Side-chain replacements in a minibinder against a nuclear transport factor 2 family protein

The target was a nuclear transport factor 2 family protein from Actinomycetota.

Target sequence: MSHKELIDRHRAAILAGDYDALMATYAEDAAIVSAMANAVGHEAIRGWYEYTPEGTFNGFQEVQSAEHDNVYALIWKTDSMPFSTDTFVVENGKIVRQTVAISTFS

Starting binder sequence: SDEAEVYGGIGALMFLSDLIPQEKAEKIKEKLENTKDPKLKKLMIKVLRKAAELFFKGKLKSEEDIEEVIEALIKGDEKSLEKALKLLEEIENQ

Backbone model:
């Protein structure tokens, strides 16, 4: 499975609200790193996505992506988040590390 | 689980970054992390998630719209948080 195919599955799971499929894209010891907190392990990562308020991803669009070795970078937007980024580190067909930065309109 | 809910609350706070100045957001995060009473912690998370929900529905547009809610989250006491949740519910019904 290519890194792009893995990250496409990750995105599709989020948009479908299929959190079992979402967690299948993460290594058991995966971590999401952000300015506010680090979400380490499946329970924390699932909570991050599963408890996301309704409407958060309305109008989701991929803007751009890039890949080098095992690192996959994604720029995306939604109706309320004009420019947001994820960077994924992939090992053995699973996400092991992810960074998140969002921006919102005010 | 309690861990999943806490990360849901921190996620909600991140989504409110345009409404809550960074300095105040850091105080709220610190209060949430330092609150040991499970009832108060869950109430803070509920307030944060309701505010984020209303933000994504376009019912909150500036810090002024939720100034009392921000103050309640920083203070972190039951009465303030209950008033904040009631205010958000009133905004939801407008």
């Amino acid at each position: 499975m290519s890194h792009k195919e893995l990250i496409d599955r990750h995105r599709a799971a989020i948009l479908a609200g299929d959190y079992d499929a979402l967690m299948a894209t993460y290594a058991e010891d995966a971590a999401i790193v952000s300015a506010m907190a680090n979400a380490v392990g499946h329970e924390a990562i699932r909570g991050w996505y599963e408890y996301t308020p309704e409407g958060t991803f309305n109008g989701f669009q991929e803007v751009q992506s890039a890949e080098h070795d095992n690192v996959y970078a994604l720029i995306w937007k939604t109706d309320s988040m004009p420019f947001s980024t994820d960077t994924f580190v992939v090992e053995n067909g699973k996400i092991v590390r992810q960074t998140v930065a969002i921006s919102t309109f005010s | 689980s309690d861990e999943a809910e806490v990360y849901g609350g921190i996620g909600a706070l991140m989504f409110l970054s345009d409404l809550i100045p960074q300095e105040k957001a850091e105080k709220i995060k610190e209060k949430l992390e330092n609150t040991k009473d499970p009832k108060l912690k869950k109430l803070m998370i509920k307030v944060l998630r309701k505010a984020a929900e209303l933000f994504f529905k376009g019912k909150l547009k500036s810090e002024e719209d939720i100034e009392e809610v921000i103050e309640a989250l920083i203070k972190g006491d039951e009465k303030s948080l209950e008033k904040a949740l009631k205010l958000l519910e009133e905004i939801e019904n407008q």

All structures and binding outcomes described here were computed, and none was measured in an assay.

The first design changed the binder's Lys61 to Glu, at a loop position with no stable contact with the target. The model predicted unaltered binding, and the starting design remained the reference. Glu61 made no lasting contact either, so the charge reversal probably lay too far from the interface to matter.

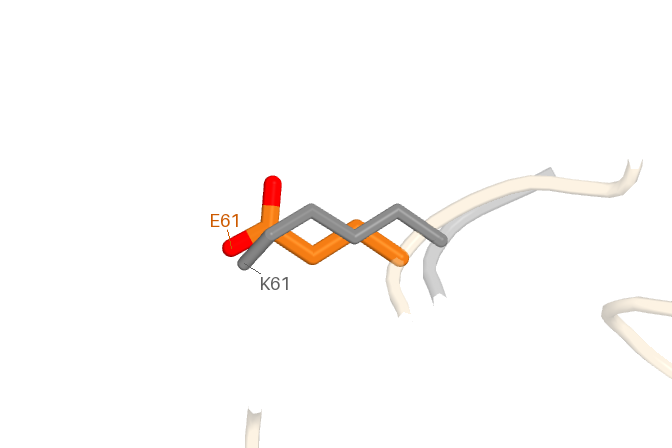
Lys61 to Glu, with the old side chain gray and the new one orange; target residues, blue in the close-ups, are too distant to appear here. These views use one predicted model apiece and draw its polar contacts as dashes; only those that persist from model to model count as bonds in the text.

In the binder's second helix, Lys29, which hydrogen bonded to the backbone of target Met36 and lay against Met36 and Ala37, was changed to Arg. Modeling suggested that the binder retained its affinity. Arg29 kept the hydrogen bond but not the packing, while binder Ala25 came to touch Met36. Either long, basic side chain could apparently serve as the donor.

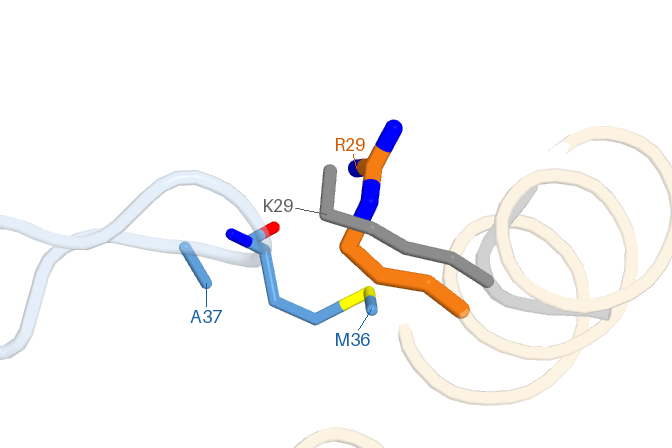
Lys29 to Arg, with target Met36 and Ala37.

Ala12, in the binder's first helix and without a consistent target contact, was changed to Asn. This design was predicted to outperform the reference by a wide margin and took its place. Asn12 hydrogen bonded to the backbone of target Tyr51, and binder Ser1, Glu3 and Ile45 gained packing against target Glu43, Ala44 and Tyr51, respectively. The short amide probably reached a backbone partner unavailable to alanine, helping to seat the helix.

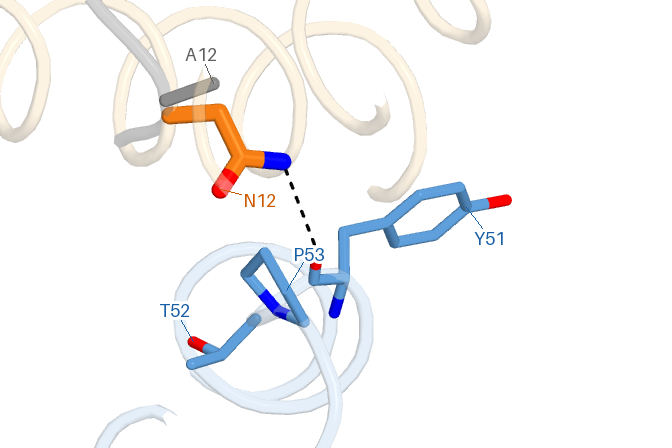
Ala12 to Asn, with target Tyr51, Thr52 and Pro53.

The next design combined Asp18 to Asn, Lys29 to Met and Phe56 to Thr. Asp18 had hydrogen bonded to target Thr104, Lys29 had bonded to the Met36 backbone, and Phe56, in the third helix, had covered target Thr56, Ser80 and Met81. Predicted binding went down. Asn18 preserved its bond, but Met29 offered only packing on Met36, and the binder's new threonine reached only target Thr56. The lost bond or the reduced nonpolar cover could have been responsible, although the effects were not separated.

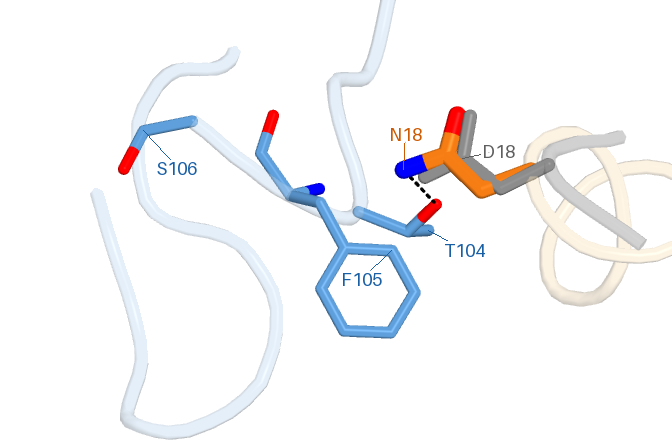
Asp18 to Asn, with target Thr104, Phe105 and Ser106.

Binder Asn12, hydrogen bonded to the target's Tyr51 backbone, was then changed to Asp. The model indicated severely impaired binding and found no reliable placement for the binder. Aspartate resembles asparagine in shape, but its charged side chain cannot donate a hydrogen bond. If the partner was a backbone carbonyl, the replacement would have set a negative charge against an oxygen that needed a donor.

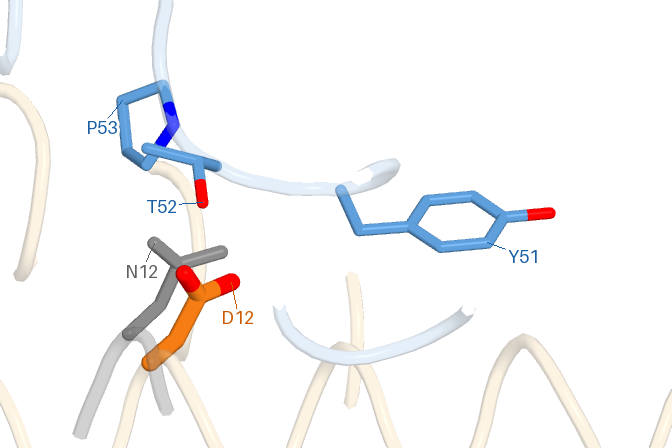
Asn12 to Asp, with target Tyr51, Thr52 and Pro53.

Three acidic residues of the binder's first helix were replaced together: Glu3 to Arg, Glu5 to Val and Asp18 to Val. Glu3 had touched target Ala44 and the like-charged Glu43, Glu5 had rested on Tyr51, and Asp18 had bonded to Thr104. Modeling suggested that the binder lost affinity. Arg3 added a hydrogen bond to the backbone of target Val40 and Val5 stayed on Tyr51, but Val18 left Thr104 for a contact with Ser106. Losing the Thr104 bond was a plausible cause, though not an isolated one.

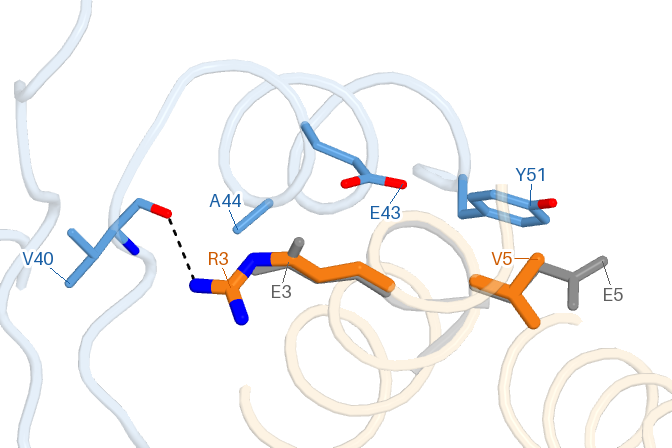
Glu3 to Arg and Glu5 to Val, with target Val40, Glu43, Ala44 and Tyr51.

Arg49, in the binder's third helix, lay against target Tyr51 and bonded to the backbones of Tyr51 and Thr52; it was changed to Gln. In the prediction, this design performed like the reference. Gln49 kept only the bond to Tyr51, suggesting that a neutral donor sufficed and that the positive charge was dispensable.

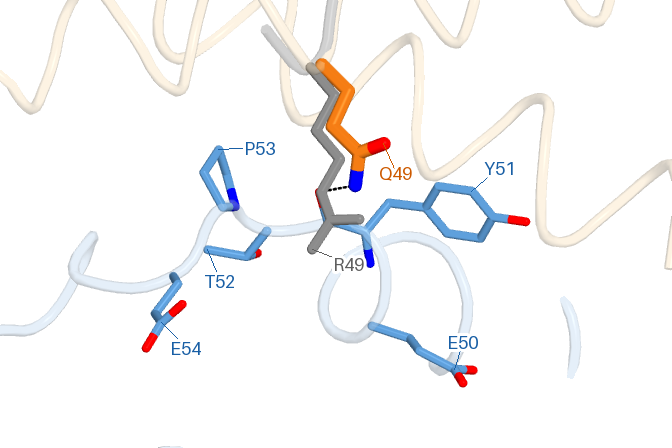
Arg49 to Gln, with target Glu50 through Glu54.

Ala4, near the start of the binder's first helix, grazed target Glu43, Gly47 and Tyr51 and was changed to Asp. Computed binding fell sharply. Asp4 pressed against Glu43 and also lay near target Glu50, while binder Ser1 and Glu3 lost their packing on Glu43 and Ala44, respectively. Repulsion from the two glutamates probably disturbed this end of the helix.

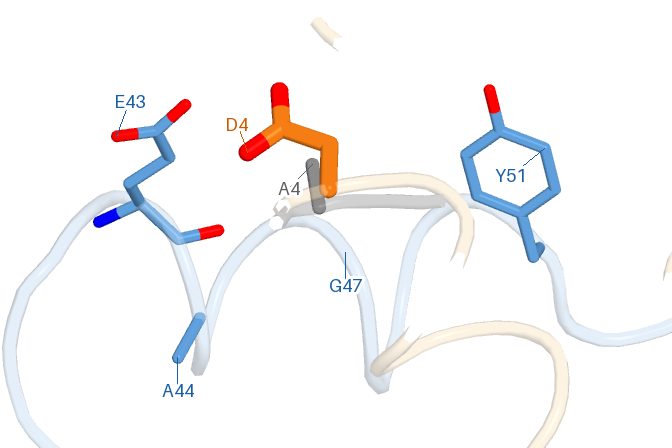
Ala4 to Asp, with target Glu43, Ala44, Gly47 and Tyr51.

In the same helix, Tyr7 was changed to Trp. The tyrosine had hydrogen bonded to the backbone of target Asn38 and contacted Asn38, Ala39 and Ala44. The model returned essentially unchanged binding. Trp7 extended the packing to target Ala37 and Trp48 but gave up the hydrogen bond, and binder Lys29 lost its bond to Met36. The broader ring may have roughly compensated for these losses.

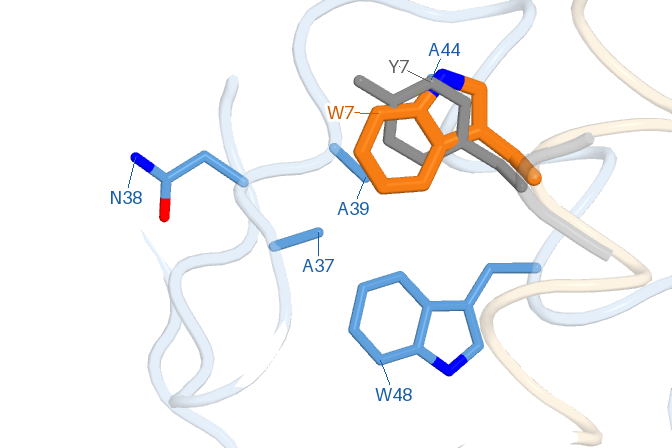
Tyr7 to Trp, with target Ala37, Asn38, Ala39, Ala44 and Trp48.

Another design combined Asn12 to Tyr, Arg49 to Glu and Ala52 to Leu. The binder's Asn12 and Arg49 had both bonded to the target backbone at Tyr51, and its Ala52 had touched target Pro53. Modeling suggested a large loss of affinity, with no dependable arrangement of the complex. Removing both donors, adding bulk and placing an acid near target Glu50 and Glu54 could each have contributed.

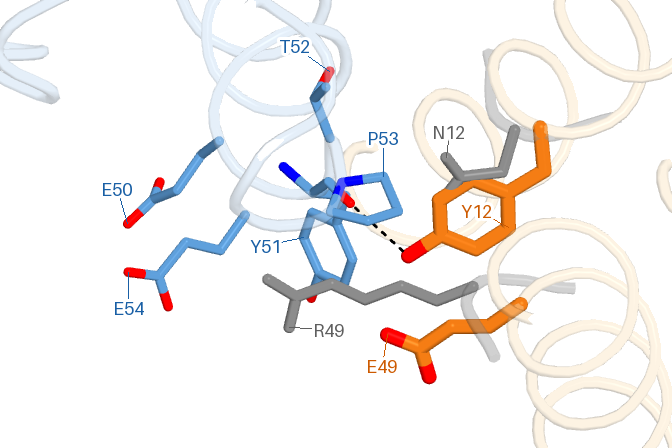
Asn12 to Tyr and Arg49 to Glu, with target Glu50 through Glu54.

Binder Phe56, which covered target Thr56, Ser80 and Met81, was changed to Leu. The design was predicted to outperform the reference and succeeded it, carrying both Asn12 and Leu56. The leucine kept Thr56 and Ser80 but not Met81, while binder Phe15 gained contact with target Pro53, and Ile10 took over from Met14 against target Met36. A somewhat smaller hydrophobic residue may have let the helices settle better, although the contacts did not establish this.

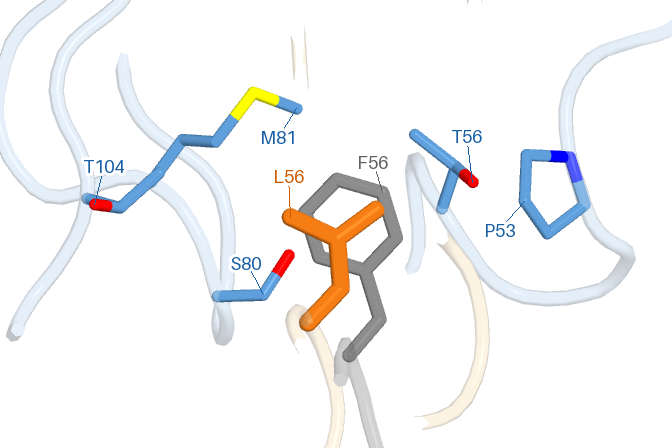
Phe56 to Leu, with target Pro53, Thr56, Ser80, Met81 and Thr104.

Binder Asn12, still bonded to the Tyr51 backbone, was next changed to Arg. Binding went down in the model. Arg12 bonded to the backbones of target Trp48 and Tyr51 and lay along Tyr51, Thr52 and Pro53, but binder Phe15 lost Thr52 and Met81, and Glu5 lost Tyr51. The long side chain appeared to make its own contacts at its neighbors' expense, suggesting that the site favored a compact donor.

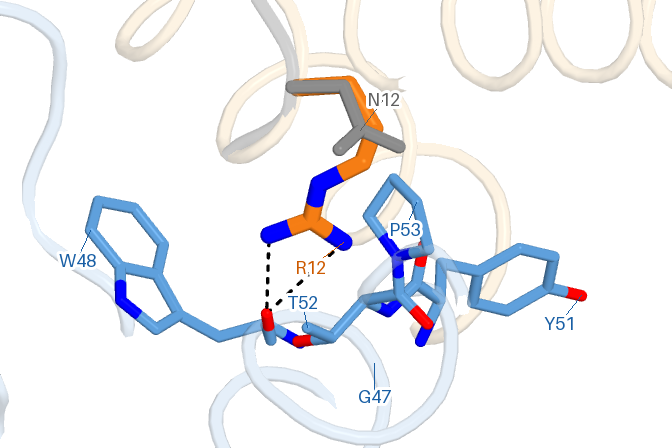
Asn12 to Arg, with target Gly47, Trp48, Tyr51, Thr52 and Pro53.

Gly8, in the binder's first helix, was in slight contact with target Gly47, Trp48 and Tyr51 and was changed to Leu. The model predicted greatly impaired binding and could not position the binder with confidence. Glycine probably allowed the two helices to approach closely, leaving no room for a branched side chain.

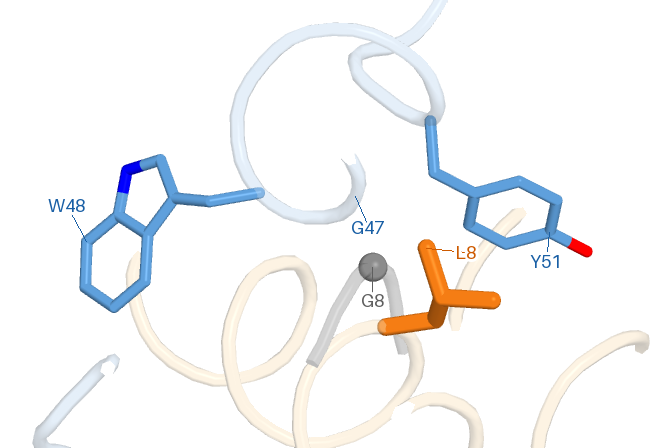
Gly8 to Leu, with target Gly47, Trp48 and Tyr51.

Ala25 to Val, in the binder's second helix, was combined with Leu40 to Thr and Ile45 to Val in the third. Ala25 had brushed target Met36, Leu40 had no persistent target contact, and Ile45 had rested on Tyr51. Modeling suggested that the binder gained affinity, and all three replacements entered the reference. Val25 packed against Met36, as did binder Met14 once more; Val45 stayed on Tyr51, and Thr40 remained off the interface. Fuller enclosure of the methionine was a reasonable explanation, but no replacement could be credited alone.

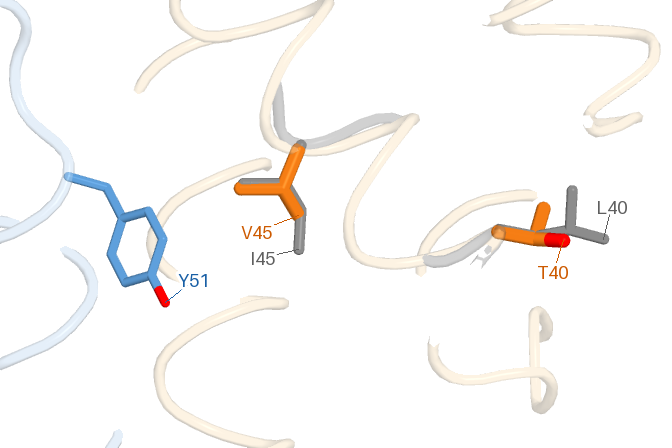
Ile45 to Val and Leu40 to Thr, with target Tyr51.

A further design combined Glu3 to Lys, Phe15 to Leu and Phe55 to Met. On the target, Glu3 had touched Glu43 and Ala44, Phe15 had spanned Thr52, Thr56, Met81 and Ile102, and Phe55 had covered Thr104 and Ser106. Its predicted performance matched that of the reference. Lys3 removed the like-charge pairing and bonded to the target's Val40 backbone, whereas Leu15 kept only Ile102 and Met55 merely skimmed Thr104. Better electrostatics may have offset the reduced packing, or the two rings may have contributed less than their contacts implied.

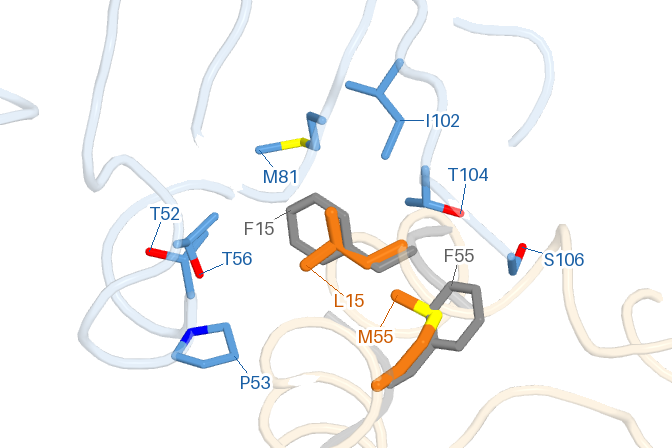
Phe15 to Leu and Phe55 to Met, with target Thr52, Pro53, Thr56, Met81, Ile102, Thr104 and Ser106.

Binder Ala4, now resting against target Glu43, was changed to Ser. Predicted binding held steady. Ser4 lightly touched target Glu43, Gly47 and Tyr51. A small, neutral polar group was therefore tolerated, consistent with charge having been the main difficulty with aspartate.

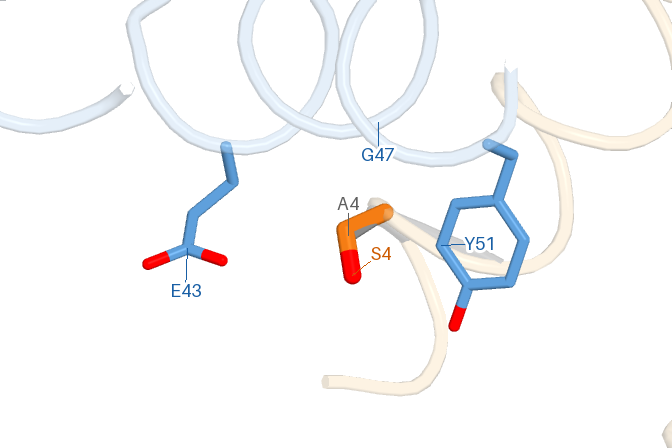
Ala4 to Ser, with target Glu43, Gly47 and Tyr51.

Glu53, which lay against target Pro53 from the binder's third helix, was changed to Lys. The model again indicated unaltered binding. Lys53 kept the contact, which probably depended on the aliphatic portion of either side chain, and formed no salt bridge with nearby target Glu54.

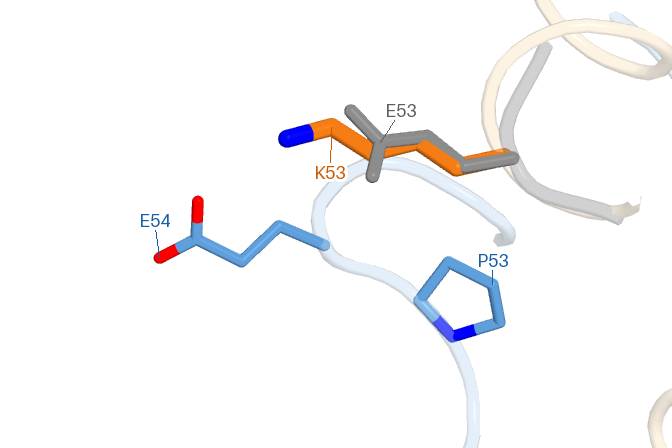
Glu53 to Lys, with target Pro53 and Glu54.

The best design overall carried Ala12 to Asn, Ala25 to Val, Leu40 to Thr, Ile45 to Val and Phe56 to Leu. It was predicted to bind far better than the starting design, with a confidently modeled interface.

Final binder sequence: SDEAEVYGGIGNLMFLSDLIPQEKVEKIKEKLENTKDPKTKKLMVKVLRKAAELFLKGKLKSEEDIEEVIEALIKGDEKSLEKALKLLEEIENQ

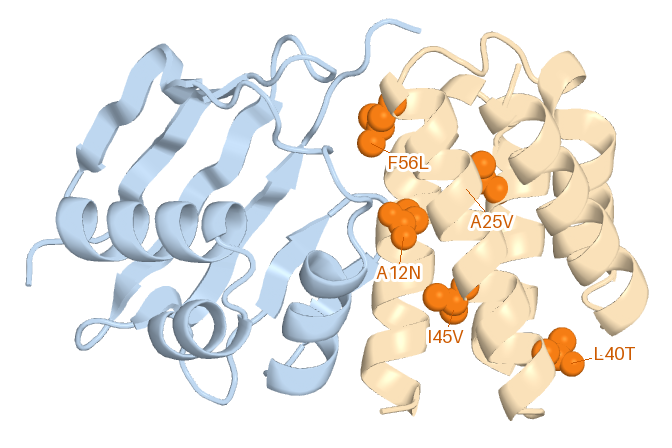
The final complex, with the target pale blue, the binder pale orange and the side chains that differ from the start as orange spheres.

Taken together, the predictions favored a binder that offered hydrogen bonds to the target backbone around Tyr51, above all through a compact, neutral donor such as Asn at binder position 12, supported by Arg or Gln at 49. They favored Gly at 8 and Ala or Ser at 4, where the binder approached the target helix closely. Nonpolar side chains suited the surrounding surface: an aromatic ring at 7, Leu at 56 against target Thr56 and Ser80, and Ile10, Leu13, Met14 and Val25 around target Met36. A polar residue at 18 for target Thr104 and Lys or Arg at 29 for the Met36 backbone also appeared worth keeping, although the evidence came from combined replacements. Charge mattered little at 53 and 61. The predictions most clearly disfavored an acid at 4 or 12, bulk at 8, and a long side chain at 12 that displaced its neighbors.